# Nanobody substitutions against a Nonlabens endonuclease/exonuclease/phosphatase domain-containing protein

Target sequence: MLILLLSLSIPLSIHAQETSLISWNIRDFGKTKSAEEIESIAKILRDHDIIAIQEVVAGYGGSQAVARLADELNRKGSKWDYSISYATKSPKYKTEKYAFLWKTSKIKVIEKGALVAELDSCVYREPYRMRFEANGNRFTILNYHSRKYSEQPEVEMSCLSDYMLNHQDENLILAGDYNLPISHQAFNILEENKFKACLNGDKTTLKRTCENNNYLNHAIDNMIYDSIKINVTDCGSIDIVQSCDRLHDIRMLSDHLPVYMKFQ

Starting nanobody, numbered sequentially rather than by an antibody scheme: EVQLVESGGGLVQPGGSLRLSCAASGFTISRYLMSWVRQAPGKGLEWIGRILPGGITDYNPSLKSLVTISRDNSKNTLYLQMNSLRAEDTATYYCARIDVKYFAYSYWGQGTTVTVSS

Every binding outcome here was computed from a predicted structure, and nothing was measured.

## L52D and F103W

Together, L52D in CDR2 and F103W in CDR3 were predicted to impair binding. Neither the starting nanobody nor this mutant could be placed reliably on the target, so no contacts explained the result. The starting sequence remained the baseline.

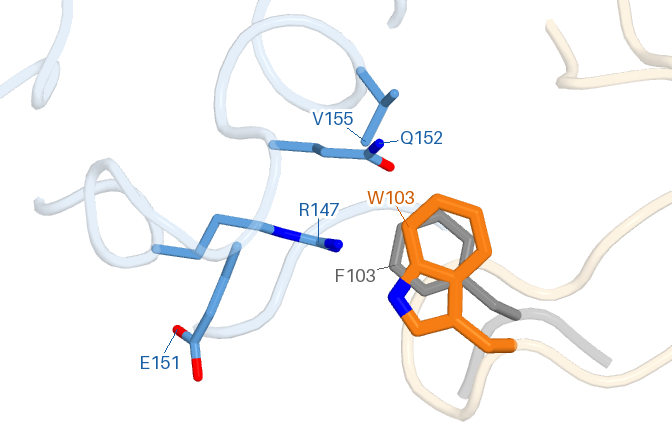
F103W is shown near target Arg147, Gln152 and Val155, with the old side chain gray, the new one orange and target residues blue. Dashes in these pictures mark polar contacts in a single prediction; the text goes by what most predictions agree on, which may be fewer bonds.

## K101R

The CDR3 substitution K101R was predicted to impair binding. Arginine kept the positive charge in a broader, flatter group, but without a trustworthy pose for either version, the cause was unclear. Lys101 stayed.

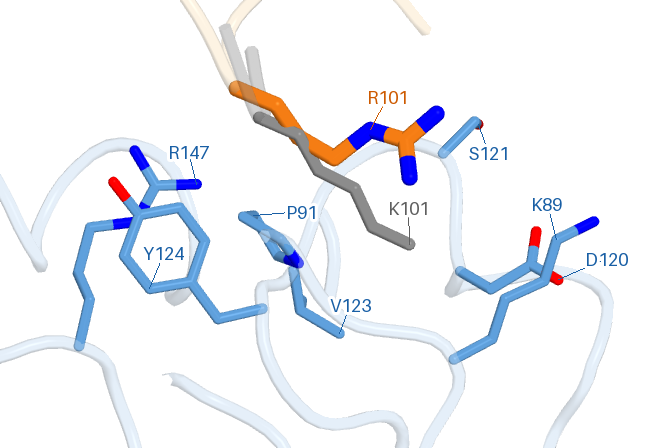
K101R is shown with target Lys89, Pro91, Asp120 and Tyr124.

## K101F

Predicted binding was also impaired by K101F. An aromatic ring replaced the flexible, charged side chain, and the nanobody still had no dependable position on the target. The substitution was dropped.

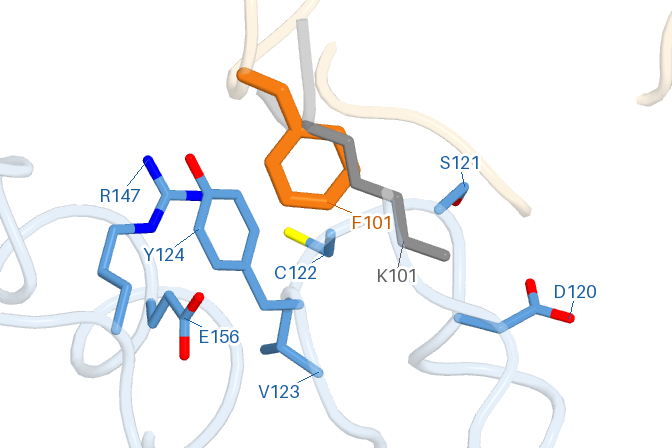
K101F appears beside target Asp120, Cys122, Tyr124 and Arg147.

## K101D

Reversing the charge with K101D was predicted to impair binding as well. No reliable contacts were available, but lysine had now outperformed basic, aromatic and acidic replacements, and it remained in the baseline.

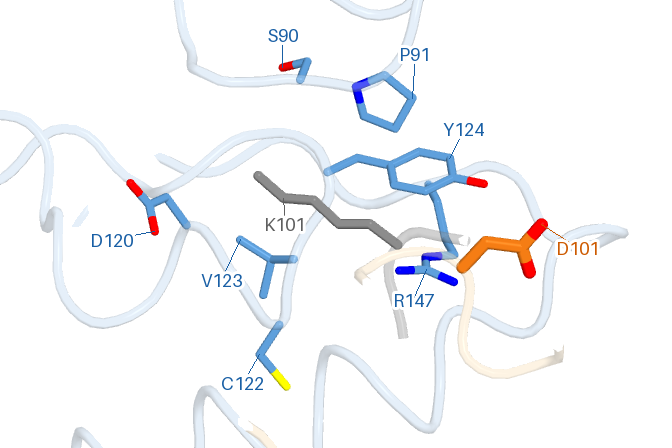
K101D is drawn among target Pro91, Asp120, Tyr124 and Arg147.

## G54I

G54I in CDR2 left predicted binding essentially unchanged. Adding a branched hydrocarbon where glycine had no side chain did not resolve the uncertain pose, and Gly54 was retained.

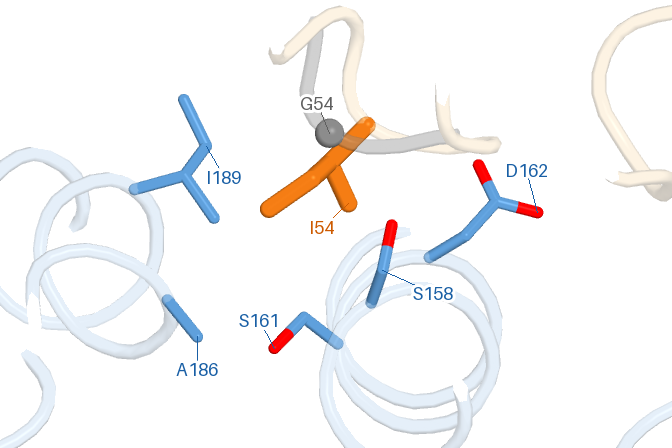
G54I is shown near target Ser158, Ser161 and Ile189.

## F103W

On its own, F103W was predicted to improve binding. The nanobody now adopted a credible pose, with Trp103 in CDR3 resting against target Gln152. The larger indole ring may have offered that loop residue more packing surface than phenylalanine could. This mutant became the baseline, and the comparison implicated L52D in the earlier double mutant's loss, at least in that sequence context.

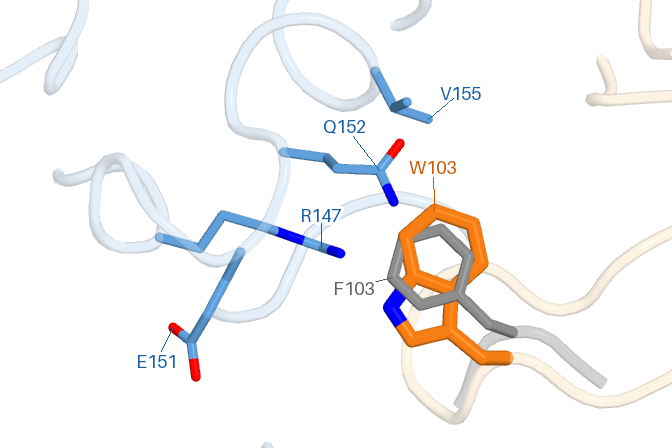
F103W appears with target Arg147, Glu151, Gln152 and Val155.

## K101V

K101V was predicted to impair binding severely. In the new baseline, the nanobody's Lys101 formed a salt bridge with target Asp120, hydrogen-bonded to the target backbone at Lys89 and Asp120, and lay against Pro91 and Asp120. With valine, the pose became unreliable.

A short, nonpolar side chain could supply neither the reach nor the amino group for those bonds. The earlier loss with arginine, although seen before any pose was established, suggested that shape mattered alongside charge. Lys101 was kept.

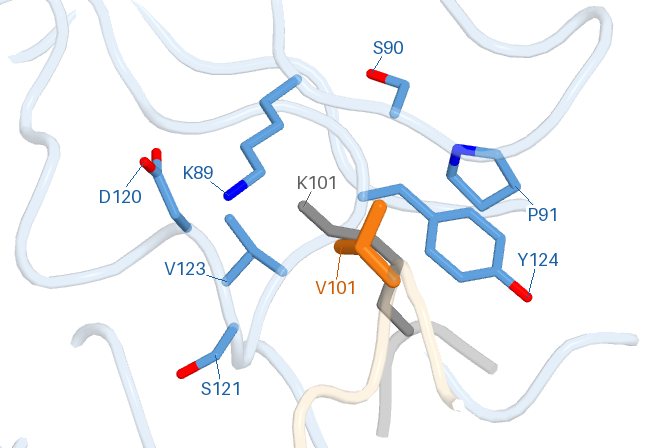
K101V is drawn with target Lys89, Pro91, Asp120 and Ser121.

## L52I

L52I sharply impaired predicted binding. Leu52 in CDR2 had sat against Val155 and Ser158 on a target helix, whereas the mutant had no convincing placement. Isoleucine is just as large but branches closer to the backbone, which may have disturbed the loop's fit. The baseline was unchanged.

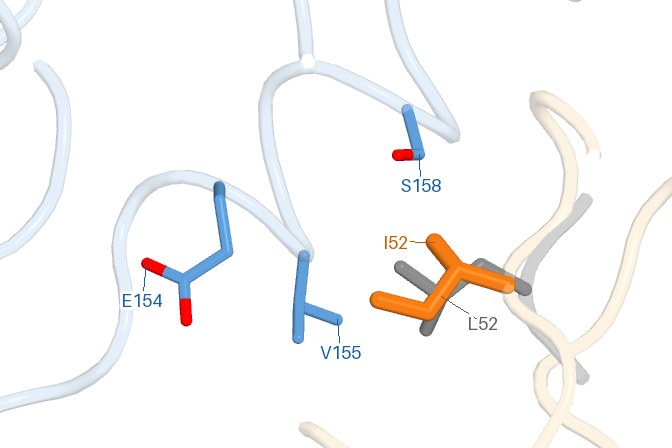
L52I is shown beside target Glu154, Val155 and Ser158.

## L33V and L52D

The combination of L33V in CDR1 and L52D in CDR2 was predicted to improve binding. Leu33 had pressed against target Val155, while the smaller Val33 only grazed Val155 and Cys159. Asp52 kept leucine's contact with target Ser158 but gave up Val155. Elsewhere, the nanobody's Arg31 gained a salt bridge to target Asp162.

Trimming the two leucines may have let the loops settle more favorably along the helix. Because L52D had been unfavorable with Leu33 present, its effect might have depended on Val33, but L33V was never tested alone. Both substitutions entered the baseline.

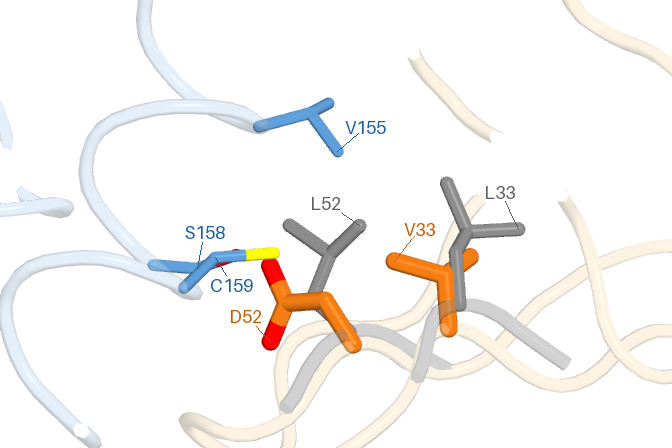
L33V and L52D appear with target Val155, Ser158 and Cys159.

## G54T

Predicted binding improved with G54T. Gly54 had only brushed target Ser158, whereas Thr54 nestled against both Ser158 and Ile189. Threonine's hydroxyl and methyl groups plausibly suited this partly polar, partly hydrophobic patch. Isoleucine had made no difference here, though in a background without a settled pose. Thr54 was carried forward.

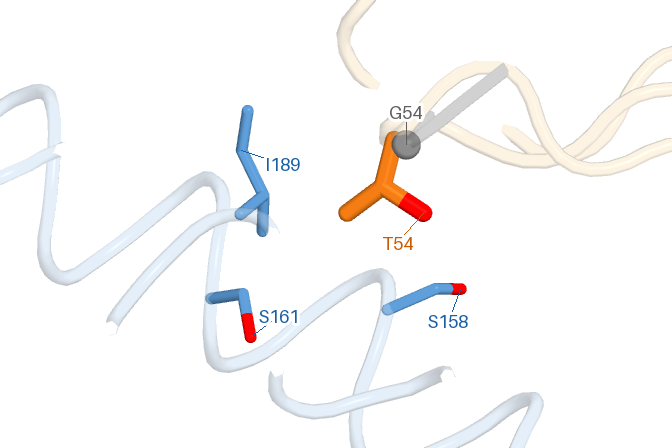
G54T is shown with target Ser158, Ser161 and Ile189.

## D99L

In CDR3, D99L was predicted to impair binding greatly. Asp99 had contacted target Ser121, and the mutant lost its defined pose. A bulkier hydrophobic group may have been poorly suited to this polar loop residue, or may have altered the shape of CDR3. Leucine was not adopted.

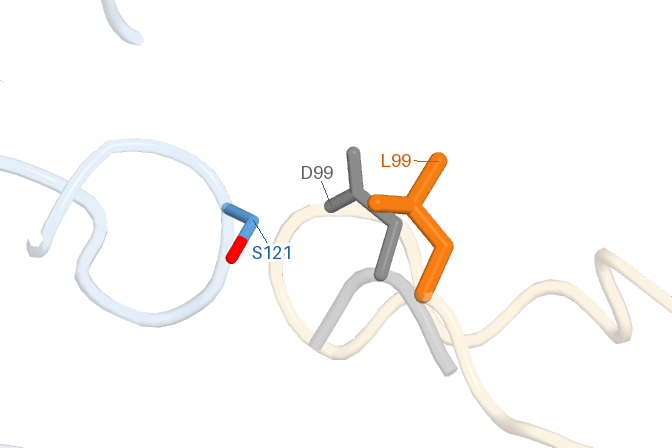
D99L is drawn next to target Ser121.

## V100N

V100N strongly impaired modelled binding. The backbone of Val100 in CDR3 had hydrogen-bonded to target Arg147 and to the backbone of target Ser121, while the residue fitted against target Cys122 and Val155. No reliable pose remained with asparagine. Its polar amide probably suited those nonpolar neighbors poorly, which could also have unsettled the backbone bonds. Val100 stayed.

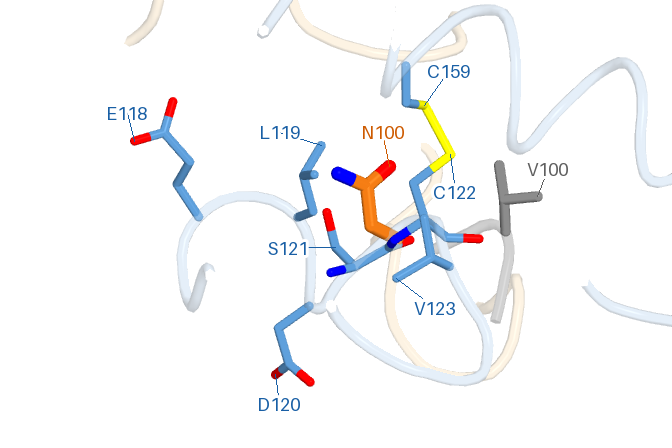
V100N is overlaid on the baseline pose near target Ser121, Cys122 and Cys159.

## T54R

T54R was predicted to impair binding by a wide margin. Thr54 had fitted against target Ser158 and Ile189, but the arginine mutant could not be positioned with confidence. Its long, charged side chain was probably a poor match for a site that accommodated compact threonine. The baseline kept Thr54.

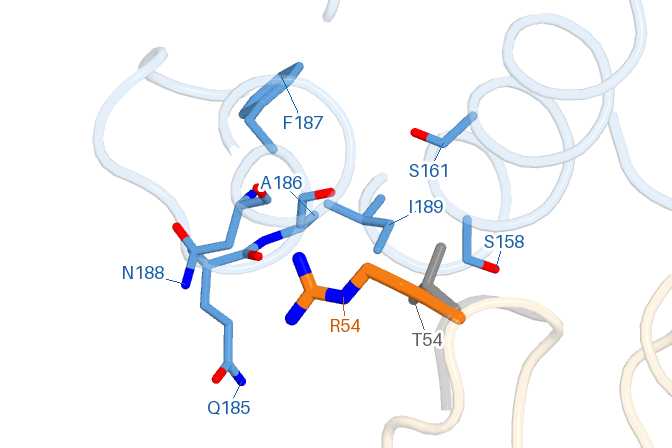
T54R is overlaid on the baseline pose beside target Ser158, Gln185 and Ile189.

## D99N

The substitution D99N was predicted to improve binding. Asn99 preserved aspartate's contact with target Ser121, and the nanobody's Lys101 gained a salt bridge to target Glu126. Removing a negative charge may have helped CDR3 approach the acidic target residues Asp120 and Glu126. Leucine had also removed that charge, so retaining aspartate's size and polarity seemed important too. This mutant became the baseline.

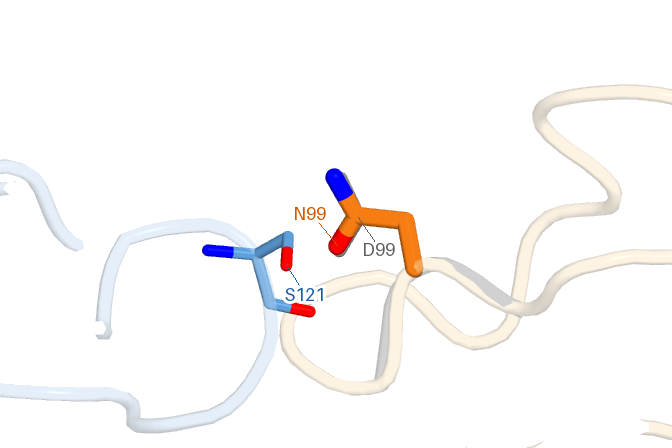
D99N appears alongside target Ser121.

## W103L

Modelled binding was heavily impaired by W103L. Trp103 had lain across target Gln152 and Val155, whereas Leu103 made no consistent contact. The nanobody's Asp52 gained a hydrogen bond to target Ser158, but its Arg31 lost packing against target Asp162. Taken with the advantage of tryptophan over phenylalanine, this suggested that the site called for a broad ring and that hydrophobicity alone was insufficient. Trp103 was retained.

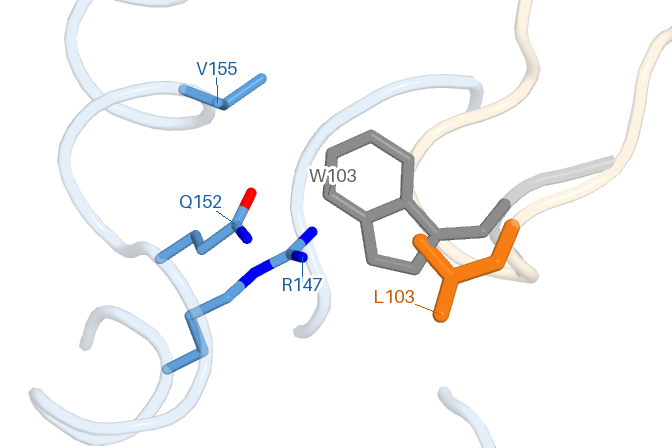
W103L is shown with target Arg147, Gln152 and Val155.

## V33L and N99S

Pairing V33L with N99S was predicted to impair binding severely. Val33 had lightly touched target Val155 and Cys159, and Asn99 had met target Ser121, but the mutant had no dependable pose. It restored the Leu33 and Asp52 pairing of the first mutant while also shortening residue 99, so either change could have been responsible. Neither was kept.

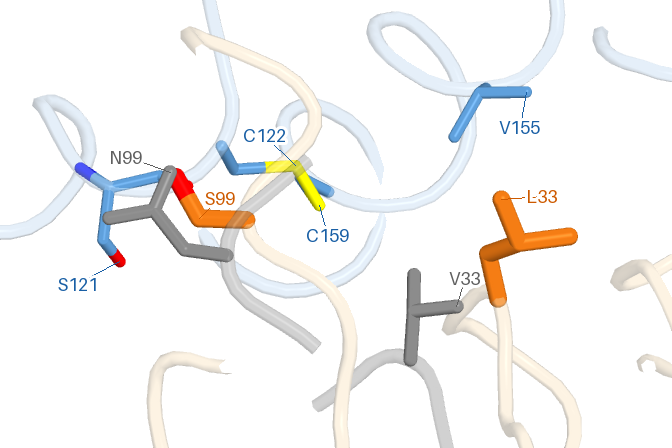
V33L and N99S are drawn with target Ser121, Cys122, Val155 and Cys159.

## P53E and I56F

The CDR2 substitutions P53E and I56F together greatly impaired predicted binding. Pro53 had rested on target Ser158, Cys159 and Asp162, and Ile56 on target Gln185. The mutant's placement was uncertain. Glutamate could have loosened the loop and repelled Asp162, or phenylalanine could have crowded Gln185, but the effects were not separated. Both were discarded.

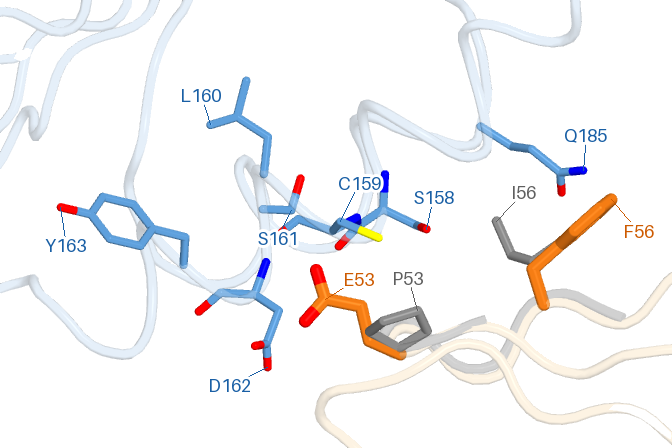
P53E and I56F are overlaid on the baseline pose near target Ser158, Cys159, Asp162 and Gln185.

## Final design: L33V, L52D, G54T, D99N and F103W

The best design was the baseline established by D99N. It was predicted to bind far better than the starting nanobody, with moderate confidence in the modelled interface.

Final sequence: EVQLVESGGGLVQPGGSLRLSCAASGFTISRYVMSWVRQAPGKGLEWIGRIDPTGITDYNPSLKSLVTISRDNSKNTLYLQMNSLRAEDTATYYCARINVKYWAYSYWGQGTTVTVSS

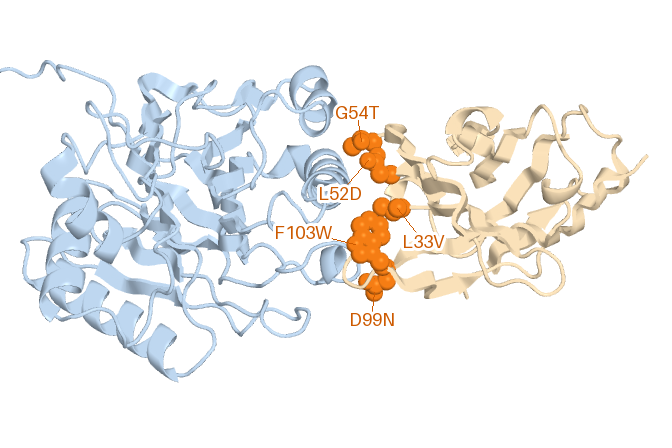
The whole final complex is shown with the target pale blue, the nanobody pale orange and side chains that differ from the start as orange spheres.

## What the predictions favored

In CDR3, the predictions favored a compact hydrophobic Val100 against target Cys122 and Val155, with its backbone bonded to Ser121 and Arg147. Lys101 supplied the reach and charge for target Asp120 and Glu126, and Trp103 laid a broad ring over target Gln152 and Val155. A neutral, polar Asn99 was preferred beside target Ser121.

Along the target helices, the favored arrangement was compact: Val33 and Asp52 as a pair, Pro53 against target Ser158, Cys159 and Asp162, and Thr54 reaching target Ile189. The nanobody's Arg31 formed salt bridges with target Glu118 and Asp162, its Arg50 hydrogen-bonded to target Gln152, and its Tyr102 contacted target Pro91, although these three positions were never varied.

The predictions argued against replacing Lys101, shrinking Trp103, or placing a polar amide at nanobody position 100, leucine at 99, isoleucine at 52 or arginine at 54. V33L with N99S and P53E with I56F were disfavored as pairs, with their individual effects unresolved.